User: What surface does this minibinder cover on its target, a bacterial DUF4440 domain-containing protein?

Target: MEISIQTQEIESLEKQLIEAIKKSDIPFLESVIHEDLRFIAPNGLIVTKEMDLDSHKNKTMLVESIVSKLEEIQIINDTAIVLIVYDTKGTMLGNPIEGRFRYLRVWKQFSNGYQIIAGSCIKIES

Starting binder: QELNVDWGGDLKAVLRDLEDERMLNFFDMWETVVNVRAKGGKTAEAQQYLKDKMAEFEKRKAYLERLIAEAKAKIAAQ

Here is the predicted structure of the unmutated complex.
Amino acid sequence: MEISIQTQEIESLEKQLIEAIKKSDIPFLESVIHEDLRFIAPNGLIVTKEMDLDSHKNKTMLVESIVSKLEEIQIINDTAIVLIVYDTKGTMLGNPIEGRFRYLRVWKQFSNGYQIIAGSCIKIES
Amino acid sequence: QELNVDWGGDLKAVLRDLEDERMLNFFDMWETVVNVRAKGGKTAEAQQYLKDKMAEFEKRKAYLERLIAEAKAKIAAQ
């Protein structure tokens, strides 16, 4: 079993995730977000898979650009902990937003691929 | 709810804090819409609740934008 996640696989998924967020790629997001996801947004809201997909489907939050800086990937058996900074521009309910955010994201290996099971996002100073 | 702004302090820090409050207000607006939609969102009660909450957030947005404009004006006058 041997089985250790390769850092390159997670780096590739993180790049694909950025594009999926910008394009609101629902099939990709469906495939990589675990059904039991818990994600903490900058205002403290606990976001579920349904809430995240709803925002893309209804264009409630749109991300127009992301400039990312990968800070760390830590592999622990079947789990990868990612720290990544996004400089983001977009809209929320038609209001322009922009900011620098640090994400903590947890990927877990399953029989059919990797899925995000947990994470959080805080605004940081730019 | 009114903020206690330290106009005598570091004005750039004041502006930064106000911009953070504006961003958090937008996340709160987003949360409200998503939660109403998740609960079905179609009843007259749900739509009235959403309308009332959006009005509250718009008032706070206008308040914060006024303070942000004041902070920028004070910084420009330095």
């Amino acid at each position: 079993m041997e089985i250790s996640i390769q850092t390159q696989e997670i780096e590739s998924l993180e790049k694909q995730l950025i594009e999926a967020i910008k394009k609101s790629d629902i099939p990709f997001l469906e495939s990589v977000i675990h059904e039991d996801l818990r994600f903490i947004a900058p205002n403290g809201l606990i976001v579920t898979k349904e809430m995240d997909l709803d925002s893309h489907k209804n264009k409630t939050m749109l991300v127009e650009s992301i400039v990312s800086k990968l800070e760390e990937i830590q592999i622990i058996n079947d789990t990868a902990i990612v720290l990544i900074v996004y400089d983001t521009k977009g809209t929320m309910l038609g209001n322009p937003i922009e900011g620098r955010f640090r994400y903590l994201r947890v990927w877990k290996q399953f029989s059919n691929g990797y899925q995000i099971i947990a994470g959080s996002c805080i605004k940081i100073e730019s | 709810q009114e903020l206690n702004v330290d106009w005598g302090g570091d004005l750039k820090a004041v502006l930064r804090d106000l911009e953070d409050e504006r961003m958090l207000n937008f996340f709160d607006m987003w949360e409200t819409v998503v939660n109403v939609r998740a609960k079905g969102g179609k009843t007259a009660e749900a739509q009235q609740y959403l309308k009332d909450k959006m009005a509250e957030f718009e008032k706070r947005k206008a308040y914060l934008e006024r303070l942000i404009a004041e902070a920028k004006a004070k910084i420009a006058a330095q």

Advisor: Mainly through its first helix, it covers a largely hydrophobic patch including the target's Pro42, Leu45, Met61, Met92 and Leu93, bordered by polar Asn43, Asp54, Lys123 and Glu125. All structures and binding effects here are computed, not measured. Each trial mutates the binder and is compared with the reference, the best design so far.

User: The binder's Phe27 rests against the target's Pro42, Asn43, Met61 and Met92. What does Phe27 to Lys do?

Advisor: The modelled interface deteriorates sharply, and no reliable binding position emerges. Burying a charge among these mostly nonpolar residues is probably costly.

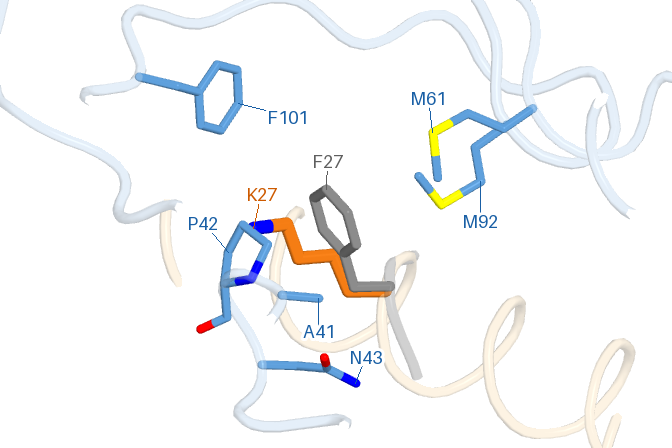
Phe27 to Lys overlaid on the reference pose near Pro42 and Met92, with the old side chain gray, the new orange and target residues blue. Only one of the repeated predictions is pictured each time, with dashes for its possible hydrogen bonds; a bond that most other predictions lack is treated as absent in the text.

User: What about Phe27 to Leu with Lys61 to Met? The lysine, on the second helix, hydrogen-bonds to the target's Asn95.

Advisor: The pair is predicted to be tolerated. Leucine keeps only Pro42 and Asn43, and methionine grazes Asn95. New contacts with the target's Met92 elsewhere may compensate.

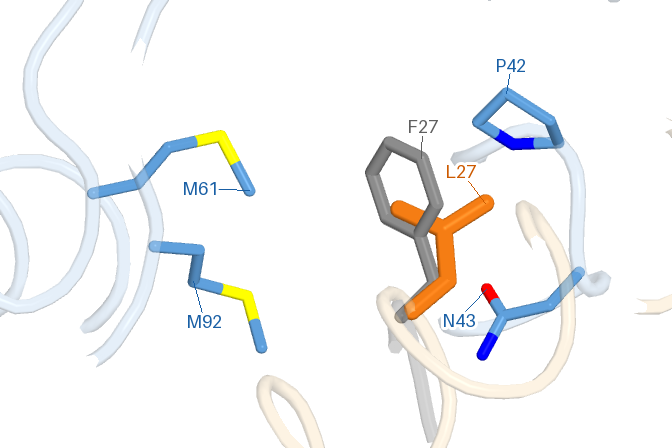
Phe27 to Leu beside Pro42, Asn43, Met61 and Met92.

User: And Phe27 to Ile with Asp20 to His, where the aspartate forms a salt bridge with the target's Lys123?

Advisor: Predicted affinity is much lower. Histidine touches Lys123 without the bridge, and both isoleucine and the binder's Trp30 lack contact with Met61. Isoleucine's branching may fit poorly, but either mutation could be responsible.

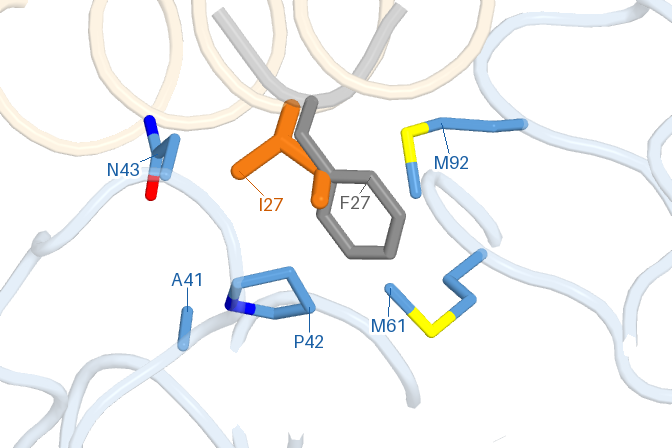
Phe27 to Ile near Pro42, Met61 and Met92.

User: Asp28 hydrogen-bonds to the target's Asn43. How does Asp28 to Gln fare?

Advisor: It scores level with the reference. Glutamine only brushes Asn43, suggesting that bond is dispensable.

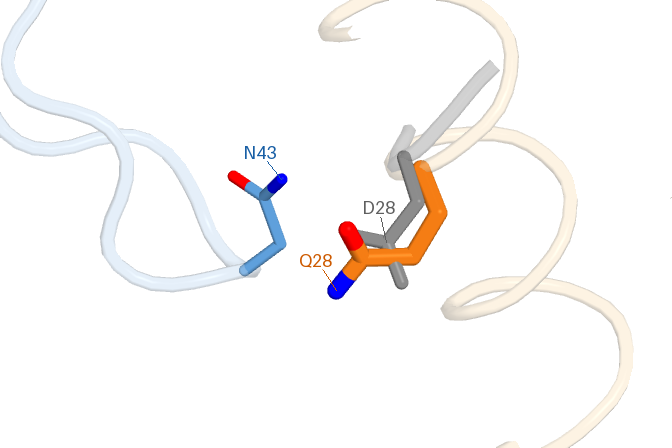
Asp28 to Gln beside Asn43.

User: Phe26 lies against the target's Met92, Asn95 and Ile97. What happens with Phe26 to Tyr plus Phe27 to His?

Advisor: The combination is computed to be unfavorable. Tyrosine loses Ile97 and histidine loses Met61. A smaller, more polar ring may suit position 27 poorly, though the two effects are not separated.

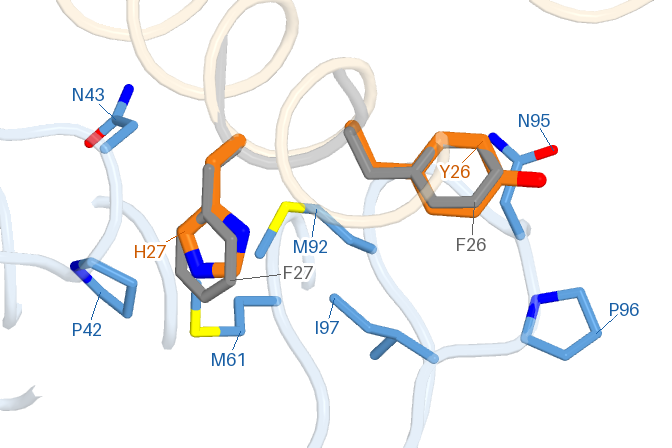
Phe27 to His and Phe26 to Tyr near Met61, Met92 and Ile97.

User: What of Phe27 to Trp, at that same site between the target's Pro42 and Met92?

Advisor: The modelled interface improves, making this the reference. Tryptophan keeps all four of phenylalanine's partners and adds Ala41, while the binder's Trp30 gains the target's Met51. The larger ring probably fills the site more completely.

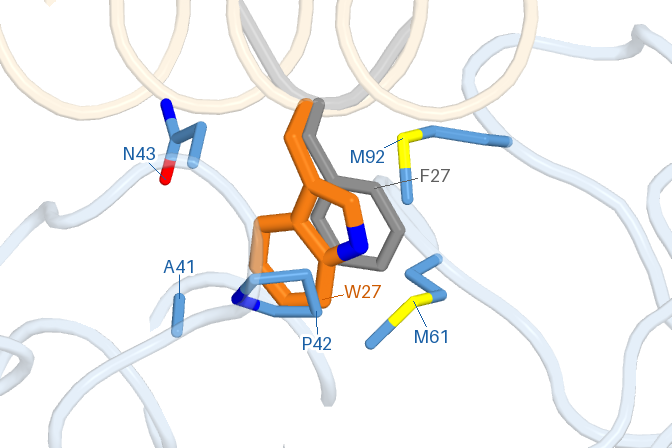
Phe27 to Trp among Ala41, Pro42, Asn43, Met61 and Met92.

User: Val34 touches the target's Met51. What follows from Val34 to Ser?

Advisor: It is predicted to be damaging. Serine has no lasting contact, and the binder's Arg37 loses its hydrogen bond to the target's Thr60. Valine's nonpolar bulk likely supports this end of the interface.

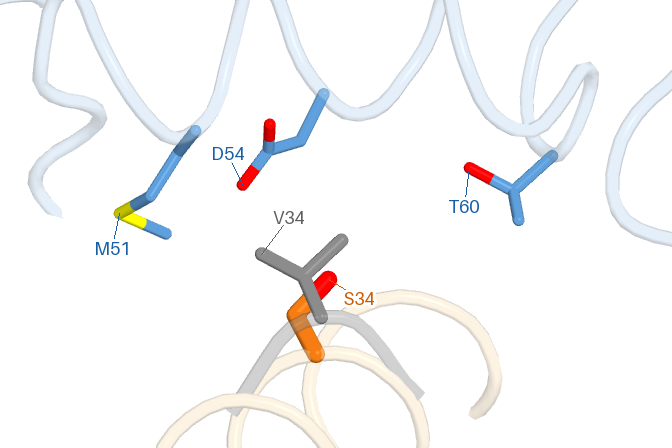
Val34 to Ser near Met51, Asp54 and Thr60.

User: In the reference, Val33 contacts the target's Thr60 and Leu93. How about Val33 to Ile?

Advisor: It scores below the reference. Isoleucine keeps Leu93 but loses Thr60, so the extra carbon may fit awkwardly.

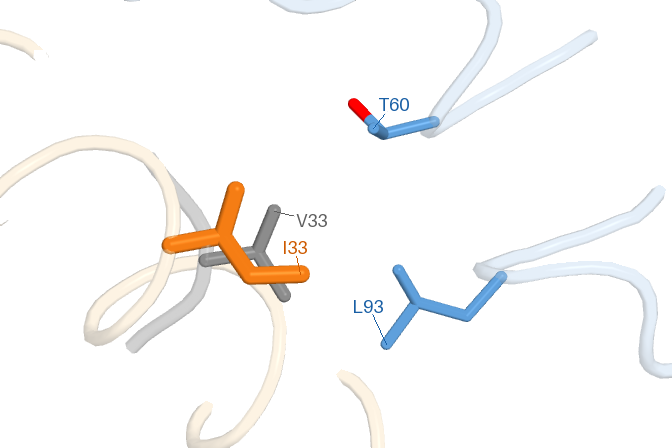
Val33 to Ile beside Thr60 and Leu93.

User: Met29 also leans on the target's Leu93. What does Met29 to Leu change?

Advisor: Predicted affinity is about the same. Leucine reaches both Met92 and Leu93, but the binder's Trp27 loses Met92, among other shifts. Gains and losses seem to cancel.

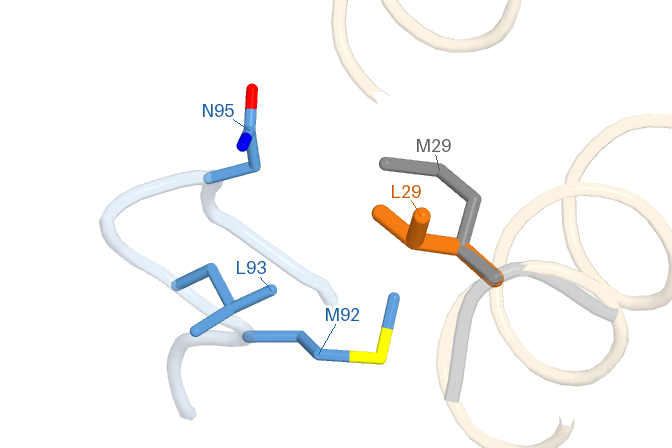
Met29 to Leu near Met92 and Leu93.

User: Arg16 makes a salt bridge with the target's Glu125. What about Arg16 to His?

Advisor: This is predicted to be tolerated. Histidine still touches Glu125 without the bridge, so that charge pair apparently contributes little.

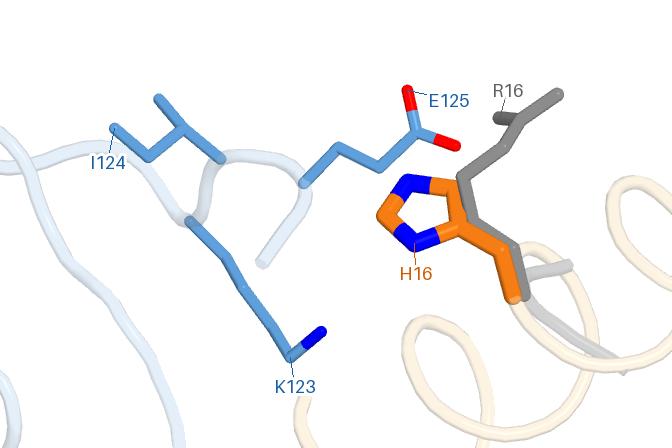
Arg16 to His near Lys123 and Glu125.

User: Arg37 forms a salt bridge with the target's Asp54, hydrogen-bonds to Thr60 and touches Asn58. And Arg37 to Gly?

Advisor: The modelled interface deteriorates. Glycine makes none of those contacts, and the binder's Trp30 shifts its hydrogen bond from the target's Ser55 to Thr60. Lost contacts and a floppier helix could both matter.

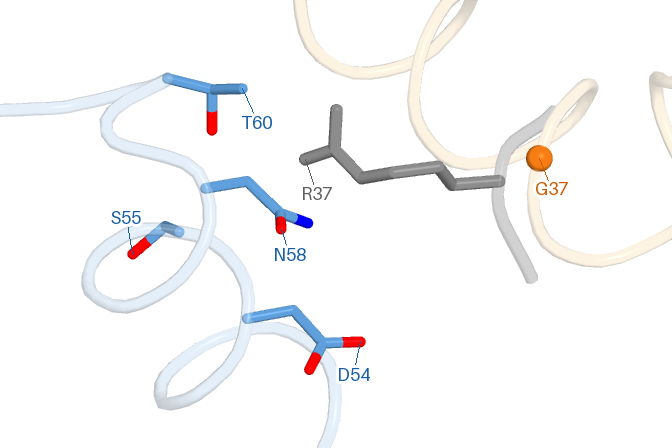
Arg37 to Gly near Asp54, Asn58 and Thr60.

User: Trp27 spans the target's Ala41, Pro42, Asn43, Met61 and Met92, and Asp28 bonds to Asn43. What about Trp27 to Asn with Asp28 to His?

Advisor: The pair scores far below the reference, with no dependable placement of the binder. Losing the large ring is the likelier cause, though histidine may contribute.

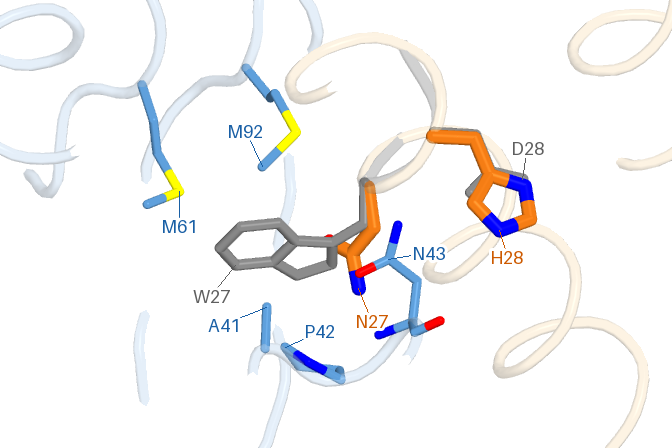
Trp27 to Asn and Asp28 to His overlaid on the reference pose near Pro42, Asn43 and Met92.

User: How does Phe26 to Tyr fare with Thr32 to Val? Phe26 meets the target's Met92, Asn95 and Ile97, while Thr32 has no stable partner.

Advisor: Together they are predicted to be advantageous and become the reference. Tyrosine keeps all three partners, and valine stays off the target. The binder's Phe57 gains Leu93, while its Glu31 loses a hydrogen bond to Asn43. These contacts don't clearly explain the gain, and neither mutation can be credited alone.

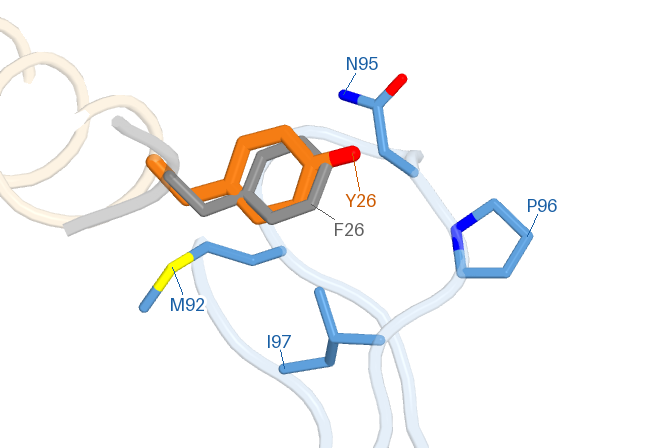
Phe26 to Tyr beside Met92, Asn95 and Ile97.

User: Asp20 and Asp28 still bond to the target's Lys123 and Asn43, respectively. What about Asp20 to Ser with Asp28 to Leu?

Advisor: Predicted affinity is lower. Neither new residue holds a contact, and the binder's Met23 trades the target's Pro42, Phe101 and Lys123 for Ile97. Removing both polar links may let the helix shift.

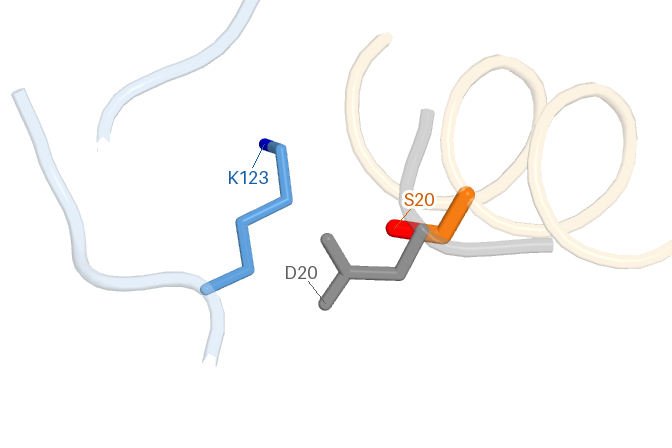
Asp20 to Ser near Lys123.

User: And Asp20 to Gln with Arg37 to Lys, changing the residues paired with the target's Lys123 and Asp54?

Advisor: The modelled interface is essentially unchanged. Glutamine skims Lys123, while lysine keeps the Asp54 salt bridge but not Asn58 or Thr60. A positive charge may suffice at position 37, and the Lys123 bridge appears optional here.

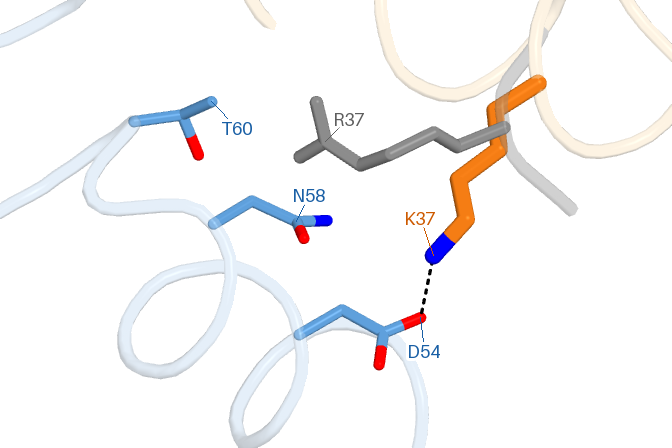
Arg37 to Lys near Asp54, Asn58 and Thr60.

User: Glu31 rests on the target's Leu45. What does Glu31 to Asn do?

Advisor: It scores about even with the reference. Asparagine keeps Leu45, so the charge seems unnecessary.

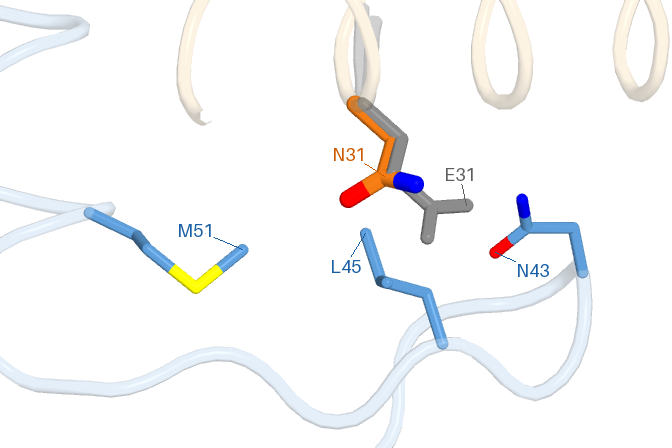
Glu31 to Asn near Asn43, Leu45 and Met51.

User: Which design is best overall?

Advisor: The one carrying Phe27 to Trp, Phe26 to Tyr and Thr32 to Val. It scores above the start, with a confidently modelled interface.

Final binder: QELNVDWGGDLKAVLRDLEDERMLNYWDMWEVVVNVRAKGGKTAEAQQYLKDKMAEFEKRKAYLERLIAEAKAKIAAQ

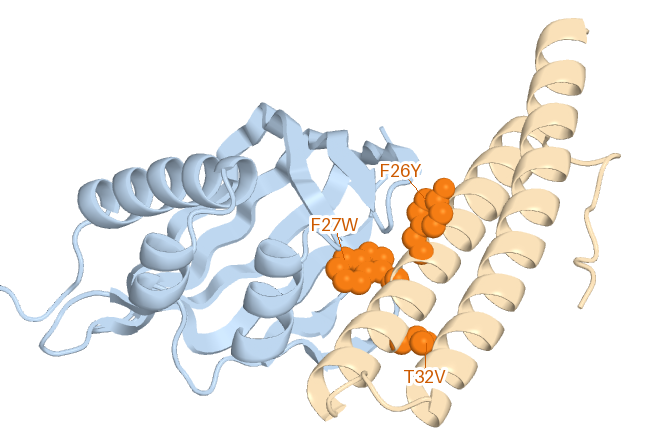
The final complex, with the target pale blue, the binder pale orange and side chains differing from the start as orange spheres.

User: What does this target want from a binder?

Advisor: The predictions favor a large hydrophobic ring, preferably tryptophan, at binder position 27, against the target's Ala41, Pro42, Met61 and Met92. The binder's Trp30 and Met23 also make broad contacts, though neither is varied. Tyr26, beside the target's Ile97, is favored when paired with Val32 and Trp27. Valine suits positions 33 and 34, facing the target's Leu93 and Met51, and a positive side chain suits 37, opposite Asp54. Binder positions 16, 29 and 31 accept some change, as do 20 and 28 with glutamine.

The predictions argue against charged or small polar residues at 27, isoleucine at 33, serine at 34, glycine at 37, and replacing both aspartates at 20 and 28 with residues that lose touch with the target.